Nanobody swaps against a Bradyrhizobium DUF6894 domain-containing protein

Target sequence: MTRYYFDLVDDDGLFLDEEGLELADFRAAQVEAAKSLADMARDATYESGSSSKRHMAIAVRDDAGPVMHVGFEFGDGGRQQ

Starting nanobody, numbered sequentially rather than by an antibody scheme: QVQLVESGGGSVQAGGSLRLSCAASGSSISNYGMAWFRQAPGKGREGVAVIGDDAYYADAVKGRFTISQDNAKNTLYLQMNSLKPEDTAMYYCAAPRYKNMGLLGLRTNLVDYWGQGTQVTVSS

Backbone model:
Amino acid sequence: MTRYYFDLVDDDGLFLDEEGLELADFRAAQVEAAKSLADMARDATYESGSSSKRHMAIAVRDDAGPVMHVGFEFGDGGRQQ
Amino acid sequence: QVQLVESGGGSVQAGGSLRLSCAASGSSISNYGMAWFRQAPGKGREGVAVIGDDAYYADAVKGRFTISQDNAKNTLYLQMNSLKPEDTAMYYCAAPRYKNMGLLGLRTNLVDYWGQGTQVTVSS
């Protein structure tokens, strides 16, 4: 078991994870971060009327420092909608 | 904006059950992920359960607590079974900033709206 910290970055800023989660290993942390990001991105596309670029990312750390970064950046590209 | 008001707290013997309610107003809870947090005396606030499309639980309460919601009544619930003295805490209803974040929704710094809390006391 290792404690992983999942810092969130979105359009409103940086939200440091000071609590962390105890997970079995790095792969569990990778799955949790990726699954969470996928859900957040899906929900963001559901919000109608927004045409601005959306940025959201999770930076994963353990006690030794950064271990991964996963993120989405999407916008409408400025094309017809 | 959503306002959250908890109820259903009280005193119970170990092994007993309680159901907490959180009445929401100002907006539909279907627009939010909803969560329960708790704070034991002398400790920090910790996540208990969160529900969006799916429900997720802290390890300490898995199999004993069930989070649910009734969108028609705009109310969030926490069914607490097999209560232990370690479950004694102030319980807070919360709405995290993202509807679906899985276990990551159980972090205090990602909560946009808090209730006032309801006390649960479990005696041995």

All structures and binding outcomes here are computed predictions, not measurements.

1. Problem: Does T108S, in the binder's CDR3 loop, weaken predicted binding? Solution: No, binding looks unaffected. Serine keeps both of threonine's hydrogen bonds to target E19, one through the backbone, so the methyl group seems dispensable. The starting design remains the incumbent, the best so far and the base for the next round.

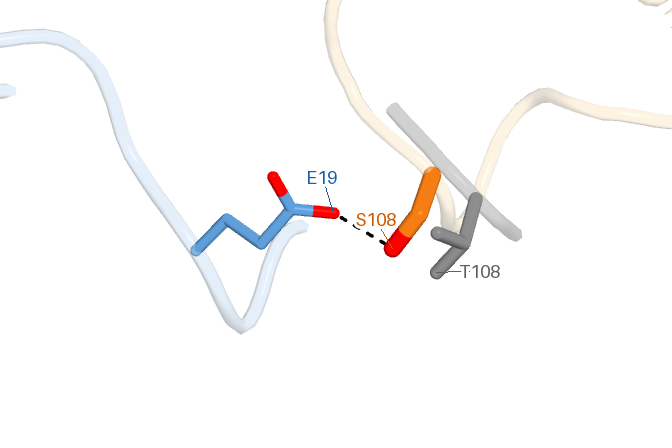
T108S beside target E19, with the old side chain gray, the new one orange and target residues blue. Throughout, dashed lines are the polar contacts of just the one model drawn; the text counts only contacts that most of the models share.

2. Problem: Which direction does predicted binding move with N100R? Solution: Nowhere; it stays about flat. Arginine still rests against target D39 and D43, and trades asparagine's hydrogen bonds to D43 for a salt bridge. Nearby positive charge on target R42 and the loss of two salt bridges elsewhere may offset that gain. N100 stays.

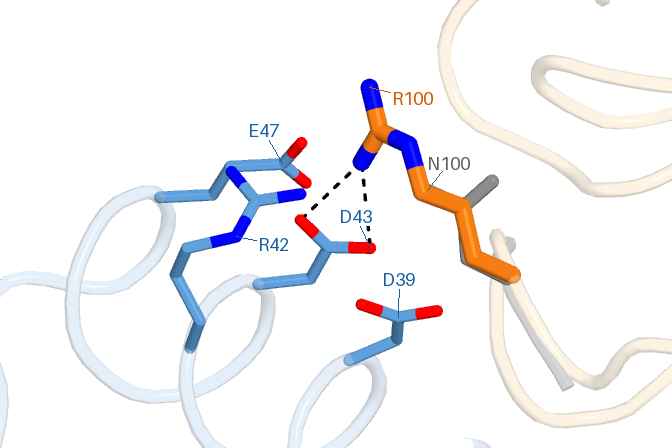
N100R with target D39, R42, D43 and E47.

3. Problem: Where does Y56D+L104K land relative to the incumbent? Solution: Below it in the predictions. Binder Y56, in CDR2, only grazes target K35, whereas L104 sits against target F6, E32 and S36. The variant cannot be placed reliably. A charge beside the F6 ring is a plausible cause, but this round cannot separate the swaps, and both are dropped.

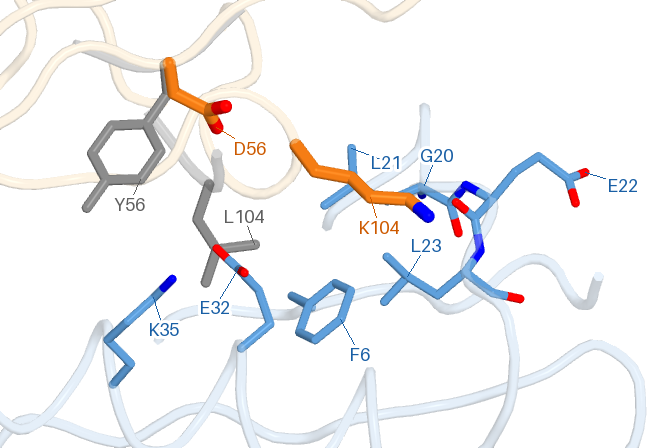
Y56D+L104K laid onto the earlier design's pose, with target residues including F6, E32 and K35.

4. Problem: Does N100Y weaken modelled binding? Solution: Yes, it does. The asparagine hydrogen-bonds to target D43, and the tyrosine variant has no dependable structure for comparison. Since arginine is tolerated, this acidic spot may accept a flexible polar side chain more readily than a rigid ring.

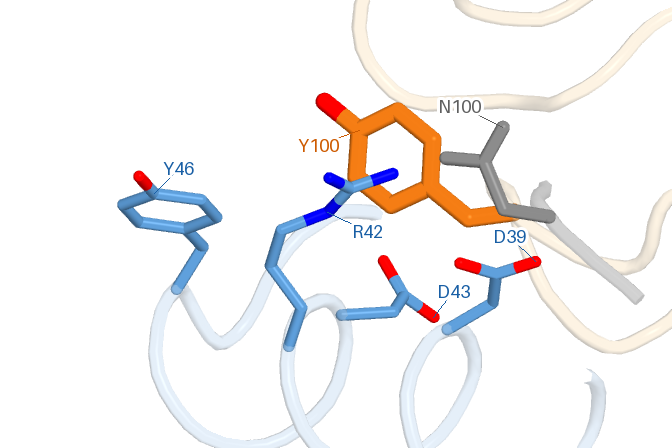
N100Y with target D39, R42, D43 and Y46.

5. Problem: Which way is binding expected to move with K99N+N109R? Solution: Downward. In the incumbent, K99 just brushes target D43, and N109 hydrogen-bonds to the backbone of target L16. Arginine may be too long to preserve that bond, but the variant's placement is uncertain and neither swap is tested alone.

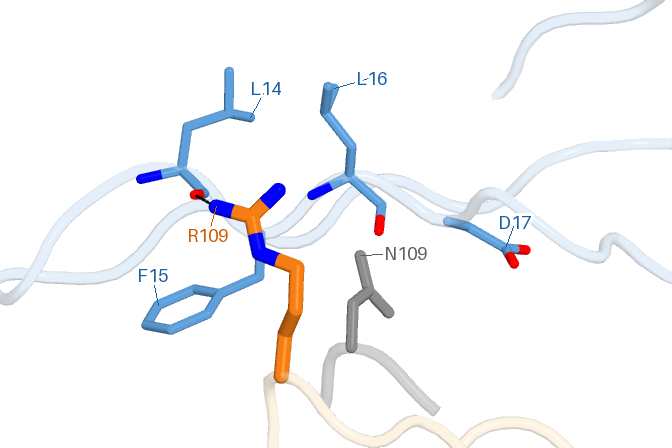
N109R with target L14, F15, L16 and D17.

6. Problem: Where does R97K stand against the incumbent? Solution: On par, by prediction. Lysine keeps the salt bridges to target D10 and D12 and the contact with F15, and also reaches target L8. Either positive side chain appears to serve, and R97 stays.

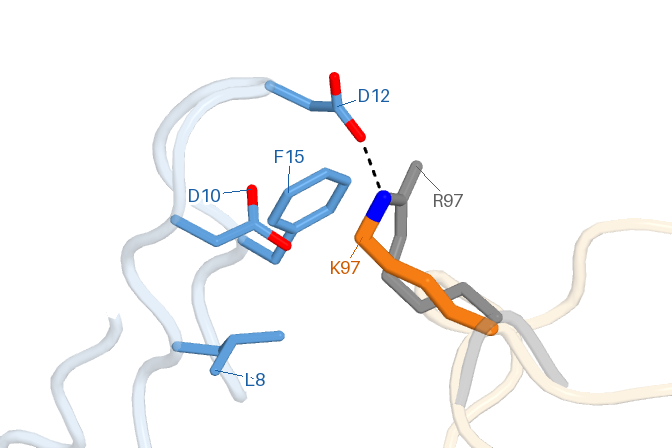
R97K with target L8, D10, D12 and F15.

7. Problem: Does M101L weaken predicted binding? Solution: No, it strengthens it. Both residues lie against target M40 and make a backbone hydrogen bond to target S36, so the local contacts do not explain the gain. Leucine may fill the same hydrophobic spot with less flexibility to lose. Elsewhere, binder N109 settles against target L16 and D17, while some polar contacts disappear. M101L joins the incumbent.

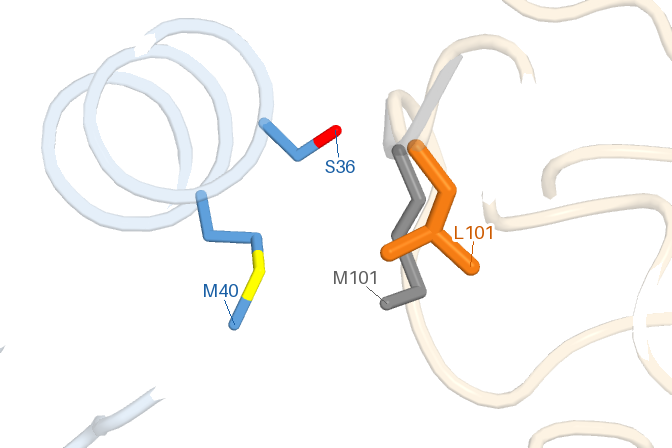
M101L with target S36 and M40.

8. Problem: Which direction does computed binding take with Y98K? Solution: Sharply downward. Tyrosine nestles among target L8, M40 and M56 and hydrogen-bonds to D10. Lysine could in principle pair with that aspartate, yet no reliable bound arrangement emerges. The ring's broad hydrophobic face is probably what is missed.

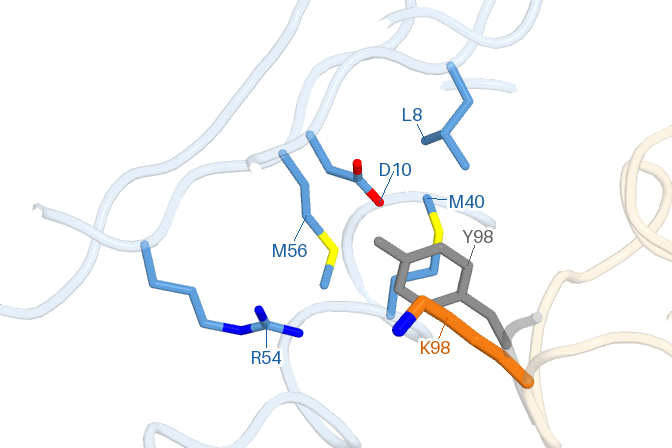
Y98K with target L8, D10, M40, R54 and M56.

9. Problem: Where does L104D land relative to the incumbent? Solution: Far below it in the predictions. Leucine contacts target F6, E32 and S36, and the aspartate variant finds no convincing fit. A carboxylate would be poorly suited to both the nonpolar F6 and the acidic E32. Round 3 is also consistent with a need for an uncharged, hydrophobic residue here.

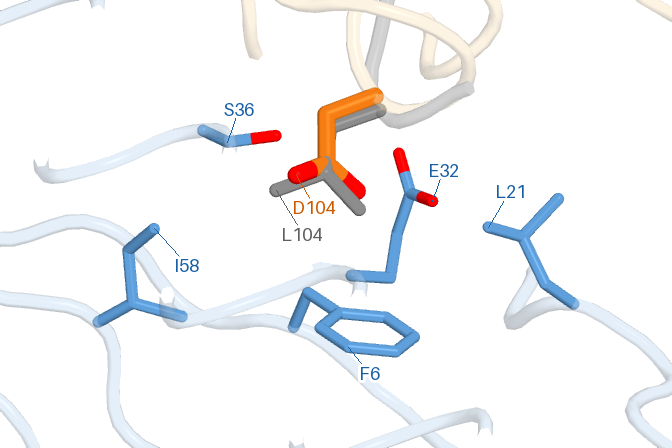
L104D laid onto the earlier design's pose, with target F6, L21, E32, S36 and I58.

10. Problem: Does L103F weaken modelled binding? Solution: Yes, by a wide margin. Phenylalanine still touches target E32 but loses leucine's backbone hydrogen bond to it. Binder L104 shifts from target E32 toward I58, and binder R107 loses a salt bridge to target E19, suggesting that the ring displaces the loop.

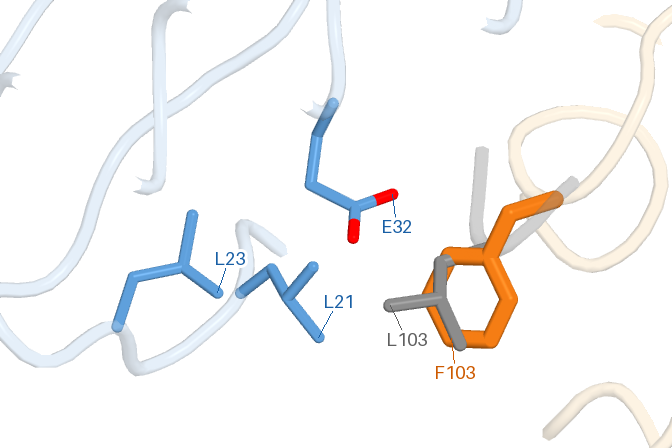
L103F with target L21, L23 and E32.

11. Problem: Which way does predicted binding move with R107Q? Solution: It stays roughly level. In the incumbent, arginine lies along target D17, E19, G20 and L21 and forms a salt bridge with E19, but it is also near the positive target R3. Glutamine keeps just the L21 contact and a hydrogen bond to the G20 backbone. The charge therefore seems to bring little net benefit. The swap is not kept.

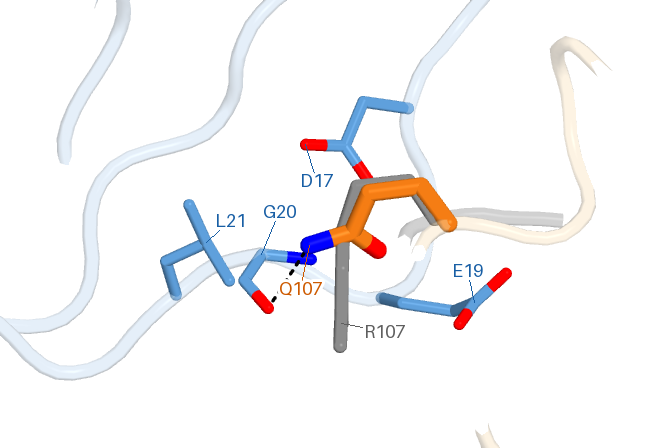
R107Q with target D17, E19, G20 and L21.

12. Problem: Where does L103S stand against the incumbent? Solution: It is predicted to fall far below. Leucine leans on target E32 and makes a backbone hydrogen bond to it; with serine, the binder has no trustworthy placement. Serine may be too small to support this part of the loop.

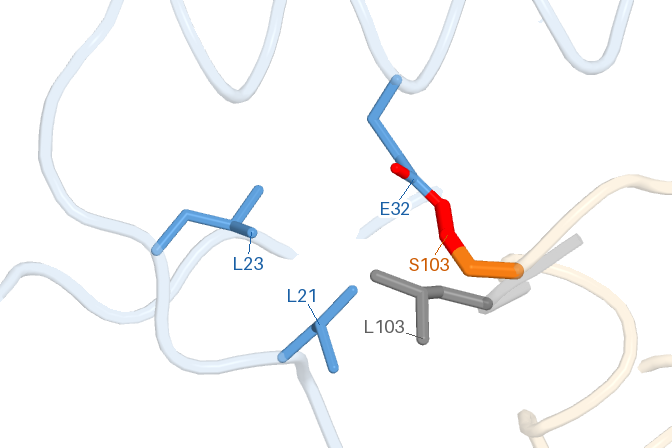
L103S with target L21, L23 and E32.

13. Problem: Is L103T expected to weaken binding? Solution: Yes, severely. The complex is again too uncertain to show what becomes of the contacts with target E32. Threonine has more bulk than serine, but it is polar and branches near the backbone, so it probably cannot match leucine's nonpolar reach.

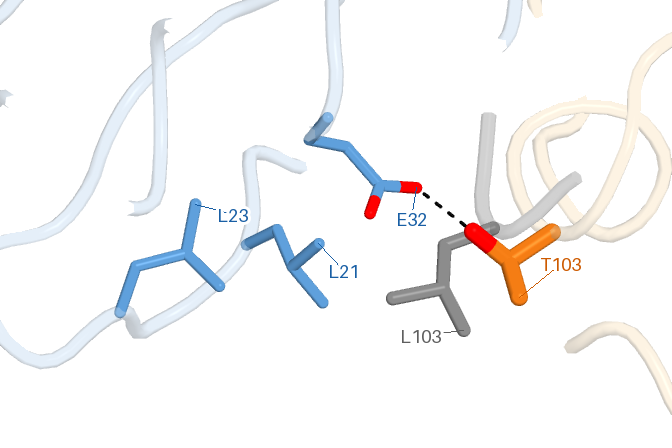
L103T with target L21, L23 and E32.

14. Problem: Which direction does modelled binding move with G102A? Solution: Steeply downward. Glycine only skims target E32 and S36, and alanine gains a contact with target K35, so the contacts do not account for the drop. The loop may need a backbone shape or close approach that only glycine allows.

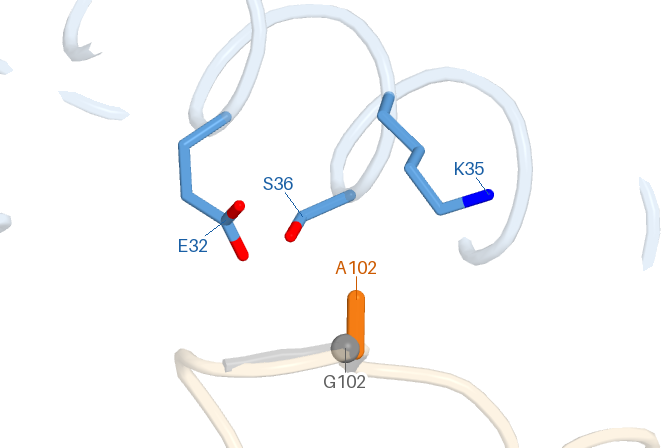
G102A with target E32, K35 and S36.

15. Problem: Where does L103H land relative to the incumbent? Solution: Far below it, as computed. Histidine keeps the backbone hydrogen bond to target E32 but leans on target L21 instead, while binder L104 loses touch with target E32 and S36. That bond is evidently not enough. Taken together, the four replacements suggest that position 103 depends on leucine's particular size and aliphatic shape.

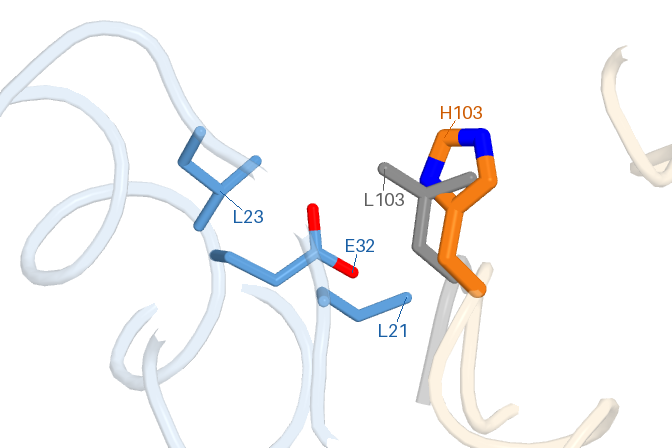
L103H with target L21, L23 and E32.

16. Problem: Does R107I weaken predicted binding? Solution: No, it improves it. Isoleucine gives up the salt bridge to target E19 and the hydrogen bond to G20, keeps contact with D17 and L21, and reaches F6. It also removes the like charge near target R3, but glutamine does that without a gain, so added hydrophobic contact is the likelier reason. R107I is carried forward with M101L.

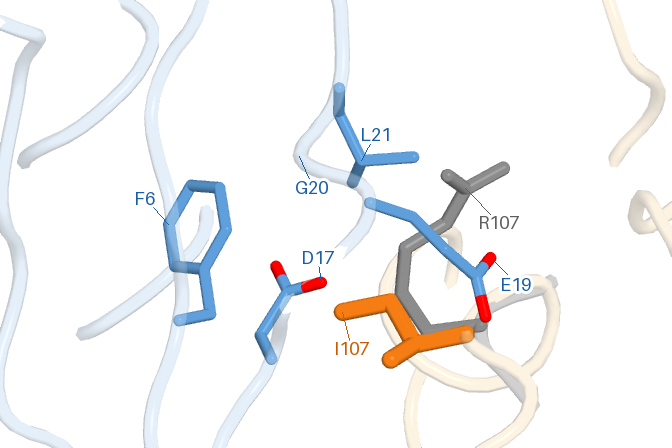
R107I with target F6, D17, E19, G20 and L21.

17. Problem: Which way does computed binding move with P96L+L110S? Solution: Upward. Binder position 96 makes no lasting target contact with either residue, and serine gives up most of L110's contact with target L8 and F15. Binder N109 now meets L8 and hydrogen-bonds to the backbone of target F6, while binder R97 loses its salt bridges to target D10 and D12. The loop may be reseating against the target's strands, though neither swap can be credited alone. Both are kept.

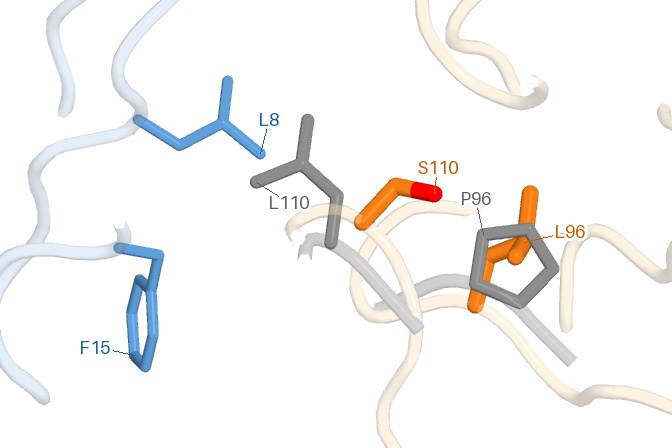
P96L+L110S with target L8 and F15.

The best design overall is P96L+M101L+R107I+L110S. It is predicted to bind far better than the starting nanobody, and its interface is modelled with confidence.

Final sequence: QVQLVESGGGSVQAGGSLRLSCAASGSSISNYGMAWFRQAPGKGREGVAVIGDDAYYADAVKGRFTISQDNAKNTLYLQMNSLKPEDTAMYYCAALRYKNLGLLGLITNSVDYWGQGTQVTVSS

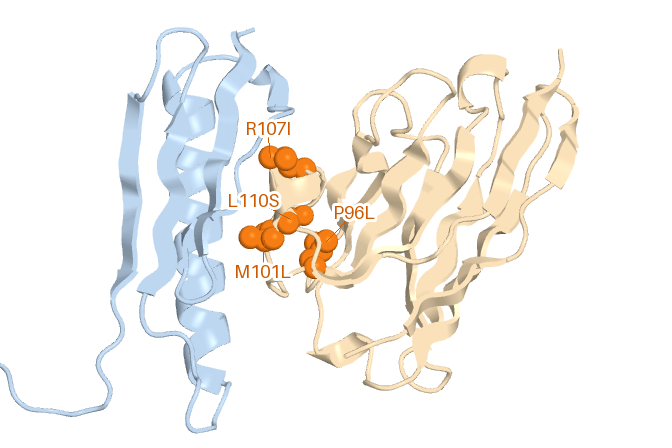
The whole final complex, with the target pale blue, the binder pale orange and the side chains that differ from the start as orange spheres.

The predictions favor a binder whose CDR3 lays hydrophobic side chains across the target's helix and strands. They favor tyrosine at binder position 98, touching target M40 and hydrogen-bonding to D10, and leucine at 101, also against M40. Glycine at 102 and leucine at 103, beside target E32, appear to leave little room for change. Binder positions 104 and 107 do best with aliphatic residues: leucine against target F6 and I58, and isoleucine against target F6 and L21.

Polar contacts complete the modelled interface. Binder N100 hydrogen-bonds to target D43, binder T108 to target E19, and binder N109 to the backbone of target F6 and F15. In CDR2, binder D53 pairs with target R42, though it is never varied. Lysine at 97, arginine at 100 and serine at 108 each look acceptable in the starting design, and leucine at 96 with serine at 110 is supported only as a pair.

The predictions argue against lysine at binder position 98, tyrosine at 100, even a methyl side chain at 102, rings or small polar residues at 103, and aspartate at 104, as well as the pairs Y56D+L104K and K99N+N109R. Although this face of the target carries many acidic residues, no round that introduces a new positive side chain improves predicted binding, and close hydrophobic fit appears to matter more than salt bridges.